# Antibody Fv mutants against a Burkholderiaceae nucleotidyltransferase domain-containing protein

Target sequence: MLKTFGFSEILHDALTPLASEIRLAFVYGSVAQNRDHAGSDVDLMIISDTLTYGQIMAALQPAEQALARPIQVTHYTIKEFLERKQQKHHFIAEVLHHPKLMIIGTEDDIDHTR

Starting Fv, with heavy (HC) and light (LC) chains each numbered sequentially: VH: EVKLVESGGDLVKPGGSLKLSCAASGFIFSIKTMSWVRQTPDKRLEWVATINTDGDEKYYPDSVKGRFTISRDNAKNTLYLQMSSLKSEDTAMYYCARNYSPYNWSFLYWGQGTTVTVSS VL: DIELTQSPSSLTVTAGEKVTMSCKSSQSLFDSDLDLNTLTWYQQKPGQPPKLLIYWASFRASGVPDRFTGSGSGRDFTLTISSVQAEDLAVYYCQNHLNFIVTFGAGTKLELK

The predicted pose of the binder on its target:
């Protein structure tokens, strides 16, 4: 999984300054499903109670340039994420049904997030 | 490569109806917010409609609300715009567009457009 | 609805010159929940759809040359091209999407002498 390894390192490095404020970060969508092409955007889920969307996007700008791809961030608080997961909201159900590339946290943490 | 291909543009009379289609490829359609944006003959850009990933939230400007309906078929990777009660001011090039993200309604990818002309 | 006023309506410049164009909003475009301004810039060349240049007022889209810079906040925004190239001949549009309502400016046409 050389492609996913390189993506993970670049994203992880960009998020490192914020890592203590991030509960979960994972790639979903075409990249995580190995269905992407060179111009495909990177879909990234960030779960944090303390970061603003603007802070996350600012940290990811170097990664977007390094990957030469748009980075699409979906940001939830822990409460928002749990509510949508419990309600089986269509978007979250689709995301969780398919493969994910974990950047911060593990897949077990997704199931046990409180 | 992301591709958005519009079709269904035509010449119609005022009061008429028309349905536009947009075939999408090169990304996972079912997890992306999609929009229609039009460009009138004087080159002004106008947002027409936006639909969320599963199609249960739809957004329109007042100028088309009640006359236009955006819809999607995620199994067919197709976006639609049903237009009715068409007016001369609806004459435009209609673009299918993919929103940057659910929060960022900048339009990252655009099709080449399909032309709708409303004329007597 | 939020009105966006672009000025000037057209510019004629020499290649290599610095170009600045304005987009002014009738309301602040700052979204306090996102901590960002909901202002976007597009480039449109003849016969082509618009191309995304800048989002969130100052974030350069992937693949956009670094001579393009977006700045400003609140109600006043600027697109700057530090050294205009021949391929930059286009119409430039600003757009807002505050509160999930999208409006566009009328555009600024950039021409070369």
């Amino acid at each position: 999984m050389l492609k996913t390894f390189g993506f993970s390192e670049i994203l992880h490095d960009a998020l490192t300054p914020l890592a203590s404020e991030i509960r979960l970060a994972f790639v979903y969508g075409s990249v995580a499903q190995n269905r992407d092409h060179a111009g495909s955007d990177v879909d990234l889920m960030i779960i944090s109670d303390t970061l603003t969307y603007g802070q996350i996007m600012a940290a990811l700008q170097p990664a977007e340039q390094a990957l030469a791809r748009p980075i699409q961030v979906t940001h939830y608080t822990i409460k928002e994420f749990l509510e949508r997961k419990q309600q089986k909201h269509h978007f979250i159900a689709e995301v969780l049904h398919h493969p994910k590339l974990m950047i911060i946290g593990t897949e077990d943490d997704i199931d046990h997030t409180r | 490569e992301v591709k958005l291909v519009e079709s269904g543009g035509d010449l119609v009379k005022p009061g008429g109806s028309l349905k536009l289609s947009c075939a999408a490829s090169g990304f996972i359609f079912s997890i992306k917010t999609m929009s229609w944006v039009r460009q009138t003959p004087d080159k002004r850009l106008e947002w027409v409609a936006t639909i969320n990933t599963d199609g249960d939230e739809k957004y329109y400007p007042d100028s088309v609300k009640g006359r236009f309906t955006i819809s999607r078929d995620n199994a067919k990777n197709t976006l639609y715009l049903q237009m009715s009660s068409l007016k001369s001011e609806d004459t435009a090039m209609y673009y299918c567009a993919r929103n940057y993200s659910p929060y960022n309604w900048s339009f990252l990818y655009w099709g080449q457009g399909t032309t709708v002309t409303v004329s007597s | 609805d939020i009105e966006l006023t672009q000025s000037p309506s057209s510019l004629t410049v020499t290649a290599g010159e610095k170009v600045t164009m304005s987009c002014k909003s009738s309301q602040s475009l700052f979204d306090s929940d996102l901590d960002l301004n909901t202002l976007t810039w597009y480039q449109q060349k003849p016969g082509q759809p618009p191309k995304l240049l800048i989002y969130w007022a100052s974030f350069r889209a992937s693949g956009v040359p670094d001579r393009f810079t977006g700045s400003g906040s609140g109600r006043d925004f600027t697109l700057t091209i530090s050294s205009v190239q021949a391929e930059d001949l286009a119409v430039y549009y600003c757009q807002n999407h505050l509160n999930f309502i999208v409006t566009f400016g009328a555009g600024t046409k950039l021409e070369l002498k």

All structures and binding effects here are model predictions, so experiments might show otherwise.

## Histidine in place of HC Pro102

Introduced into the starting Fv, histidine in place of HC Pro102 improves the predicted affinity. The proline makes no stable contact, whereas the histidine hydrogen bonds to target Thr74 and rests against Thr74 and Phe91. A polar ring probably suits this meeting of a hydroxyl and an aromatic surface. The mutant becomes the template, the best design so far, on which subsequent mutants are built and against which they are compared.

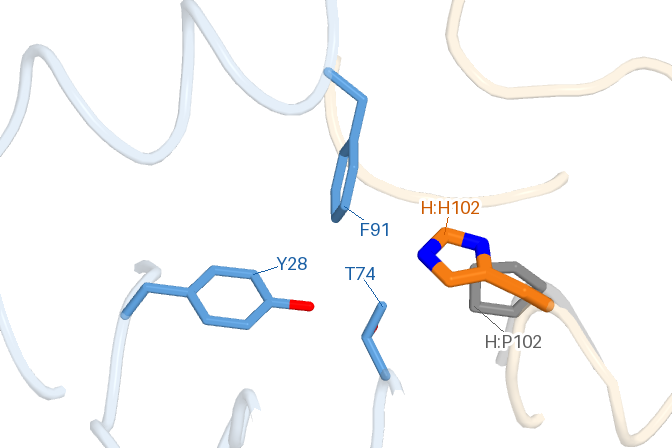
Histidine (orange) in place of HC Pro102 (gray), with target Tyr28, Thr74 and Phe91 (blue). Each close-up shows one of several predicted models, with close polar atoms joined by dashes; the description keeps to bonds found in a majority of the models.

## Tyrosine in place of HC Ile31

Grafting tyrosine onto the template in place of HC Ile31 leaves its predicted grip about the same. The tyrosine keeps the isoleucine's contacts with target Tyr28, Phe91 and Glu94 and also reaches Gly29 and Val95. However, HC His102 leaves target Phe91 and HC Tyr109 loses its hydrogen bond to the target Gly39 backbone, which may offset the gain. Isoleucine stays.

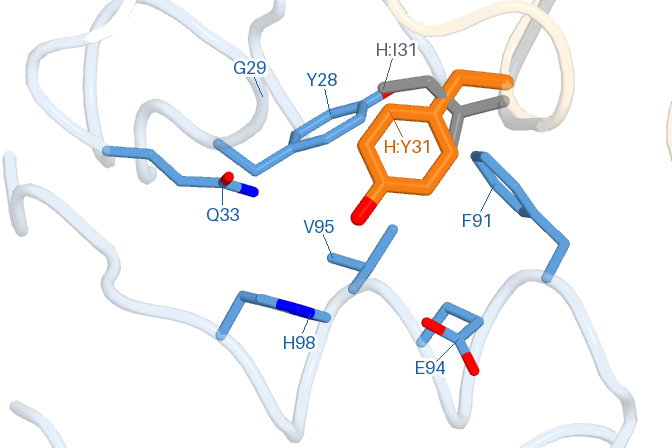
Tyrosine in place of HC Ile31, with target Tyr28, Gly29, Phe91, Glu94 and Val95.

## Arginine in place of HC Lys32

Arginine in place of HC Lys32: computed binding holds steady. Either cation forms salt bridges with target Asp41 and Asp43. Arginine adds packing against Asp41, but hydrogen bonds from HC His102 to target Thr74 and from HC Tyr109 to target Gly39 disappear. The template keeps lysine.

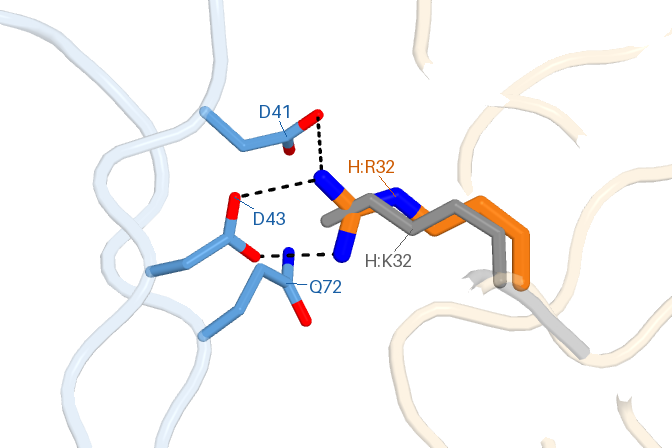
Arginine in place of HC Lys32, with target Asp41, Asp43 and Gln72.

## Glutamine in place of HC Arg98 and phenylalanine in place of HC Leu108

With glutamine in place of HC Arg98 and phenylalanine in place of HC Leu108, the predicted affinity falls. The arginine's salt bridge to target Asp41 is gone, and the glutamine only grazes Asp41 and Gln72. Phenylalanine, like leucine, lies against target Pro70. The lost charge pair is a plausible cause, but the mutations cannot be separated here. Neither is kept.

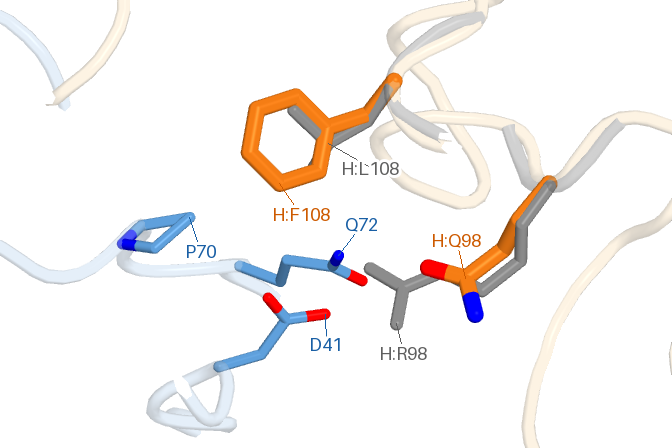
Glutamine in place of HC Arg98 and phenylalanine in place of HC Leu108, with target Asp41, Pro70 and Gln72.

## Lysine in place of HC Tyr100

Lysine in place of HC Tyr100 gives an improved affinity in the model. The tyrosine hydrogen bonds to target Glu64 and lies against Pro70 and Gln72. Lysine gives up that packing but forms a salt bridge with Glu64, adds hydrogen bonds to Gln72 and the Ile71 backbone, and preserves the main-chain bond to Gln72. Charge pairing and the new polar contacts appear to outweigh both the lost packing and the loss of the HC His102 bond to target Thr74. This mutant becomes the template.

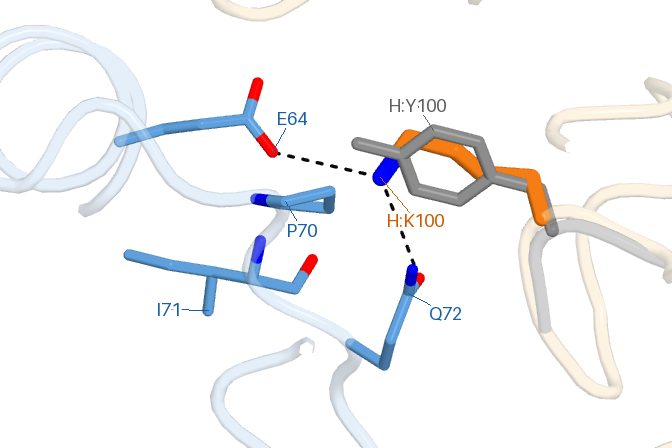
Lysine in place of HC Tyr100, with target Glu64, Pro70, Ile71 and Gln72.

## Phenylalanine in place of HC Thr53

Grafting phenylalanine in place of HC Thr53 loosens the template's predicted grip. Threonine only brushes target Phe91, while phenylalanine settles against it. Such aromatic contact is usually favorable, so the contacts do not explain the decline. The template is unchanged.

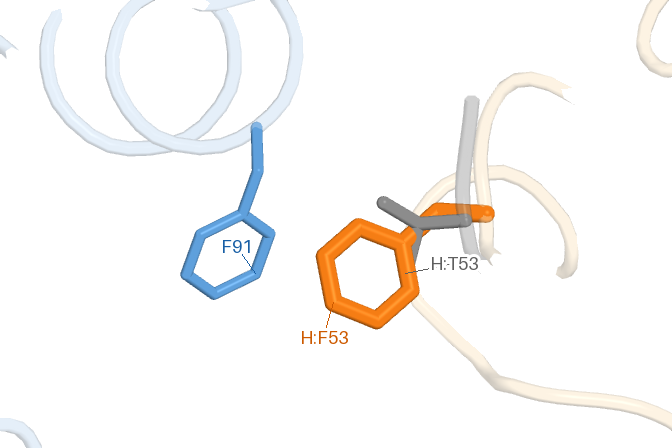
Phenylalanine in place of HC Thr53, with target Phe91.

## Glutamate in place of HC Arg98

Glutamate in place of HC Arg98: modelled binding deteriorates. The salt bridge gives way to a negative charge beside target Asp41, which is likely repulsive. Glutamate hydrogen bonds to target Gln72 and HC Tyr109 to Asp41, but HC Lys100 loses a bond to Gln72, and the HC Glu1 and Gly26 backbones release target His37. Arginine is retained.

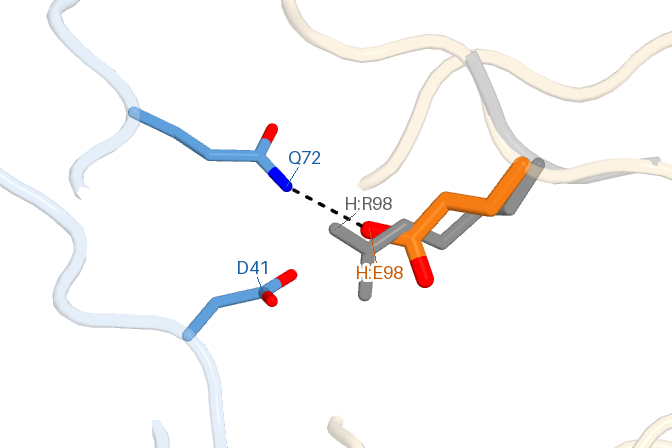
Glutamate in place of HC Arg98, with target Asp41 and Gln72.

## Arginine in place of LC Ser62

With arginine in place of LC Ser62, the expected affinity drops. Serine hydrogen bonds to the backbone of target Ala68 and Arg69, whereas arginine keeps only the packing against Arg69. A short hydroxyl side chain seems better matched to this loop than a long cation beside another arginine. Serine stays.

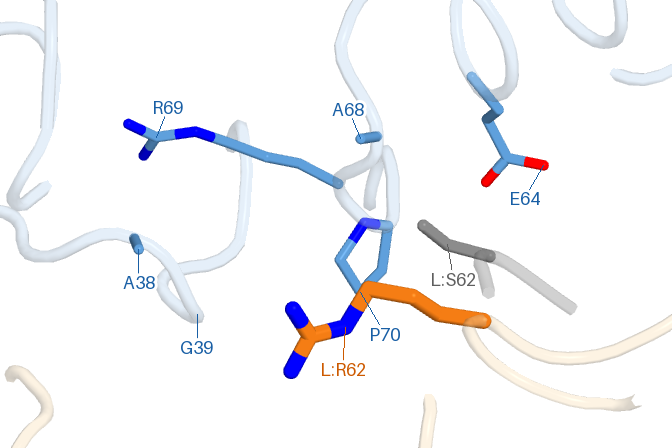
Arginine in place of LC Ser62, with target Glu64, Ala68, Arg69 and Pro70.

## Proline in place of HC Ile28 and tyrosine in place of LC Trp56

Introduced together, proline in place of HC Ile28 and tyrosine in place of LC Trp56 roughly conserve the predicted affinity. Isoleucine lies against target Gly29 and Ser30, which proline only skims, while tyrosine takes over the tryptophan's contact with target Tyr53. Elsewhere, HC Tyr109 gains a hydrogen bond to target Asp41 and LC Tyr55 gains contact with target Met57. Gains and losses may cancel, and neither mutation is carried forward.

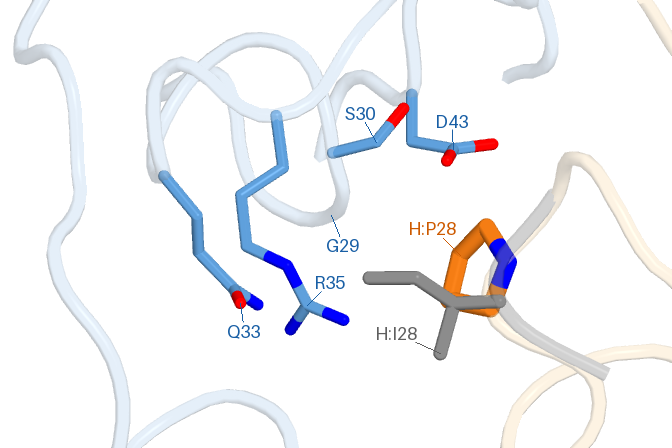
Proline in place of HC Ile28, with target Gly29, Ser30 and Asp43.

## Tyrosine in place of HC Leu108

Grafting tyrosine in place of HC Leu108 weakens the template's computed hold. Both side chains meet target Pro70, so the contacts offer no clear explanation. The site may accommodate an aromatic ring poorly, which would also fit the earlier mutant containing HC Phe108. The mutation is dropped.

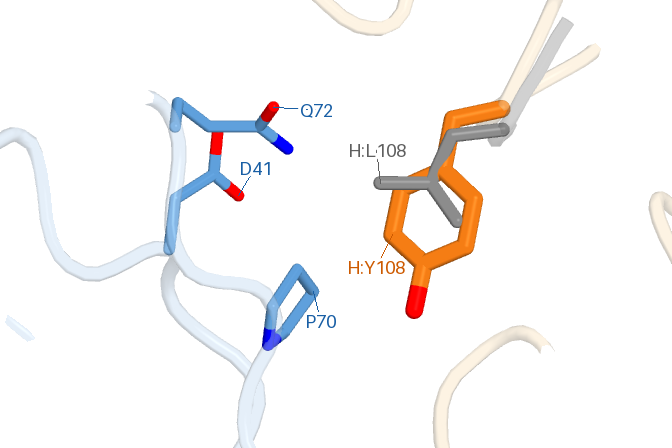
Tyrosine in place of HC Leu108, with target Asp41, Pro70 and Gln72.

## Isoleucine in place of HC Leu108

Isoleucine in place of HC Leu108: predicted binding holds about level. The contact with target Pro70 persists, suggesting that an aliphatic side chain of this size suffices however it branches. The template keeps leucine.

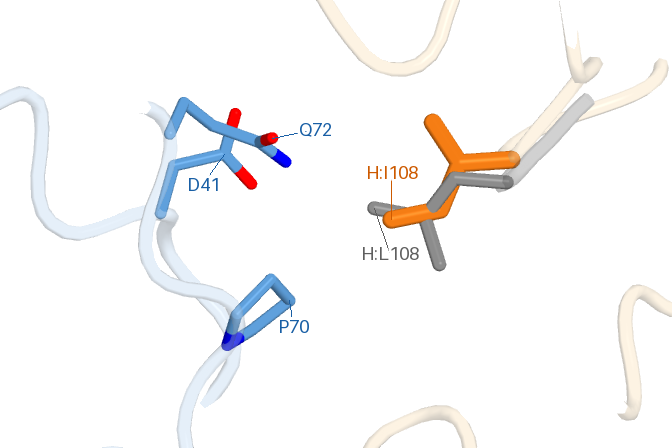
Isoleucine in place of HC Leu108, with target Asp41, Pro70 and Gln72.

## Tyrosine in place of HC Gly26 and leucine in place of LC Tyr55

With tyrosine in place of HC Gly26 and leucine in place of LC Tyr55, the modelled affinity falls. At HC 26, a backbone hydrogen bond to target His37 is exchanged for side-chain packing. At framework position LC 55, the hydrogen bond to target Glu64 is lost and leucine makes no lasting contact, although LC Ser62 now touches Glu64. Either mutation could be responsible, and neither is kept.

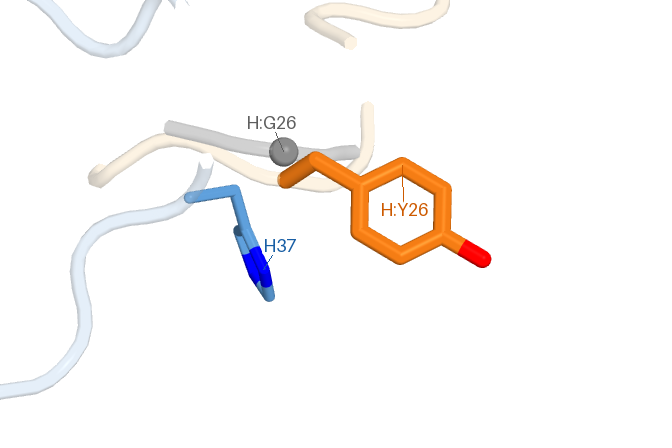
Tyrosine in place of HC Gly26, with target His37.

## Isoleucine in place of LC Asp35

Isoleucine in place of LC Asp35 compromises the predicted affinity. Both residues sit against target Thr52, but only aspartate hydrogen bonds to it. Nonpolar contact alone appears to be a poor substitute beside this hydroxyl-bearing residue. Aspartate stays.

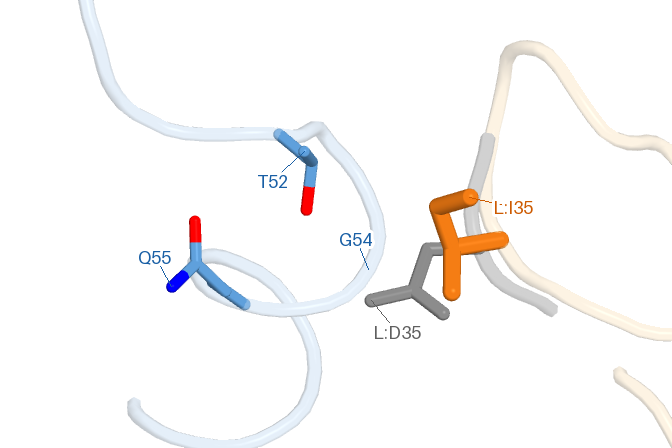
Isoleucine in place of LC Asp35, with target Thr52, Gly54 and Gln55.

## Tyrosine in place of HC Thr33

Grafting tyrosine in place of HC Thr33 tightens the template's predicted grip. Neither residue makes a stable contact with the target. Elsewhere, HC Thr53 gains a hydrogen bond to target His90, while HC His102 loses its packing against target Thr74. The benefit is presumably indirect, perhaps through repositioning of the neighboring loops. This mutant becomes the template.

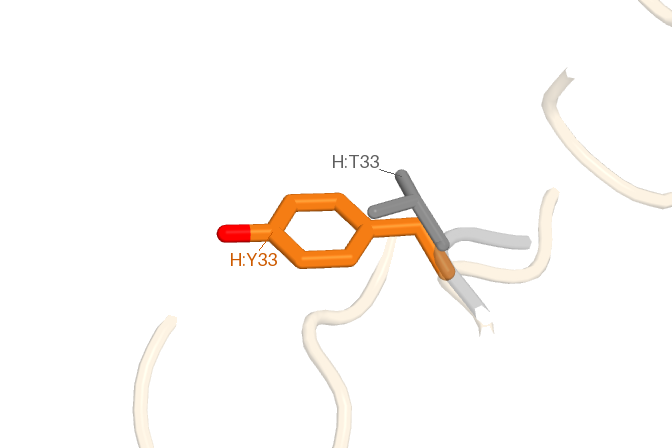
Tyrosine in place of HC Thr33, with no target residue close enough to be drawn.

## Tyrosine in place of HC Lys32 and phenylalanine in place of HC Thr53

Tyrosine in place of HC Lys32 with phenylalanine in place of HC Thr53: computed binding improves. Tyrosine gives up the lysine's salt bridges, instead lying against target Asp41 and hydrogen bonding to Asp43. Phenylalanine trades the threonine's bond to target His90 for contact with Phe91, and HC His102 regains its hydrogen bond and packing with target Thr74.

HC Phe53 alone lowered predicted binding on an earlier template, so its effect may depend on HC Tyr32 or Tyr33, or Tyr32 may supply the gain. No mutant distinguishes these possibilities. Both mutations enter the template.

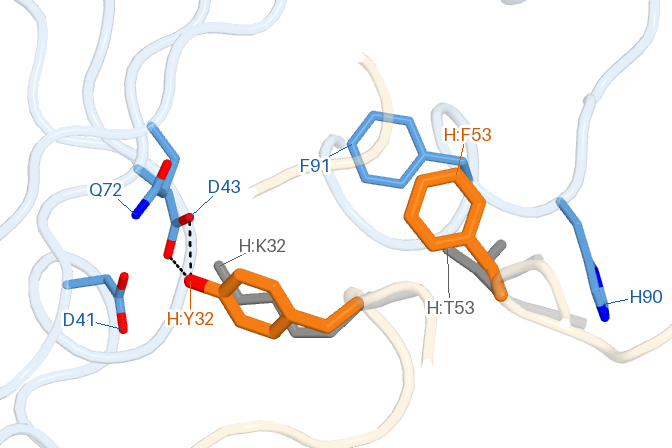
Tyrosine in place of HC Lys32 and phenylalanine in place of HC Thr53, with target Asp41, Asp43, His90 and Phe91.

## Serine in place of HC Arg98

With serine in place of HC Arg98, the predicted affinity falls sharply. Serine makes no stable contact, and the salt bridge to target Asp41 is lost. HC Tyr32 and Tyr109 form hydrogen bonds to Asp41 but apparently cannot compensate. HC Lys100 exchanges a bond to target Gln72 for one to the Ile71 backbone, and HC His102 loses its Thr74 bond and Phe91 contact. The size of the drop may partly reflect that HC Lys32 is no longer there to pair with Asp41. Arginine is retained.

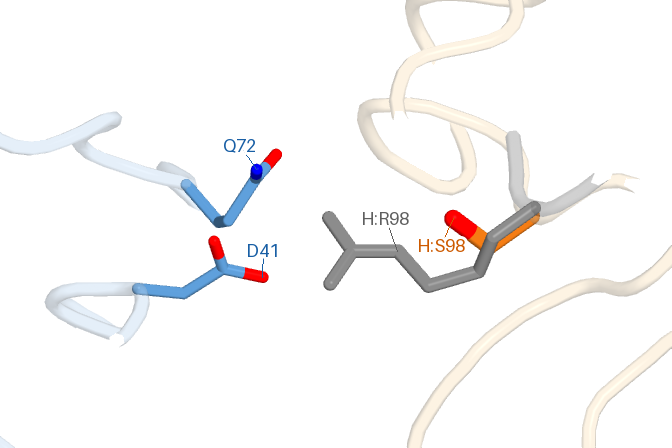
Serine in place of HC Arg98, with target Asp41 and Gln72.

## Leucine in place of LC Tyr55

Introduced alone, leucine in place of LC Tyr55 reduces the predicted affinity. In this template, tyrosine lies against target Met57 and hydrogen bonds to Gln61 and Glu64, while the shorter leucine, lacking a hydroxyl, keeps none of these contacts. Hydrogen bonds from the LC Arg60 backbone to target Gln65 and from LC Ser62 to the target Ala68 backbone also go. New contacts by HC Lys100 and LC Ser62 seem insufficient to make up the loss. Tyrosine stays.

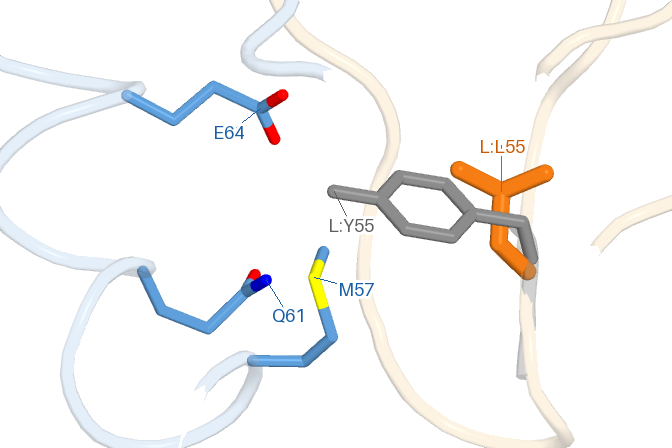
Leucine in place of LC Tyr55, with target Met57, Gln61 and Glu64.

## Final design and target preferences

The best design carries HC Tyr32, Tyr33, Phe53, Lys100 and His102 with an unchanged LC. It is predicted to bind far better than the starting Fv, and its interface is modelled with confidence.

Final sequence: VH: EVKLVESGGDLVKPGGSLKLSCAASGFIFSIYYMSWVRQTPDKRLEWVATINFDGDEKYYPDSVKGRFTISRDNAKNTLYLQMSSLKSEDTAMYYCARNKSHYNWSFLYWGQGTTVTVSS VL: DIELTQSPSSLTVTAGEKVTMSCKSSQSLFDSDLDLNTLTWYQQKPGQPPKLLIYWASFRASGVPDRFTGSGSGRDFTLTISSVQAEDLAVYYCQNHLNFIVTFGAGTKLELK

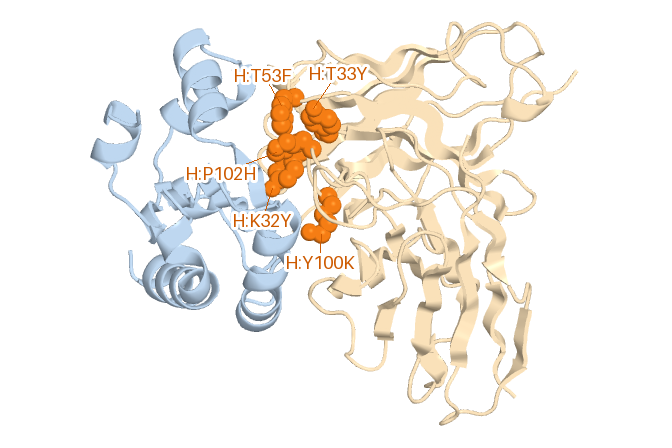
The final complex, with the target in pale blue, the binder in pale orange and side chains that differ from the start as orange spheres.

The predictions favor positive charge opposite target Asp41 and Glu64, supplied by HC Arg98 and Lys100. Every mutant lacking HC Arg98 fares worse. At HC 102 they favor a polar ring that reaches target Thr74 and Phe91. They also favor HC Tyr33, which seems to act indirectly, and on that background the combination of HC Tyr32 beside target Asp41 and Asp43 with HC Phe53 against target Phe91.

On the LC, the predictions favor hydrogen-bonding side chains: Asp35 at target Thr52, Tyr55 at target Gln61 and Glu64, and Ser62 at the target Ala68–Arg69 backbone. Leucine or isoleucine at HC 108 suits target Pro70. HC Tyr103 and LC Leu34, Leu36 and Trp56 surround target Tyr53, although their individual contributions are untested.

The predictions disfavor neutral or acidic replacements for HC Arg98, tyrosine at HC 108, arginine at LC 62, and aliphatic replacements at LC 35 and 55. Added packing alone, as with HC Tyr31, does not reliably improve predicted binding.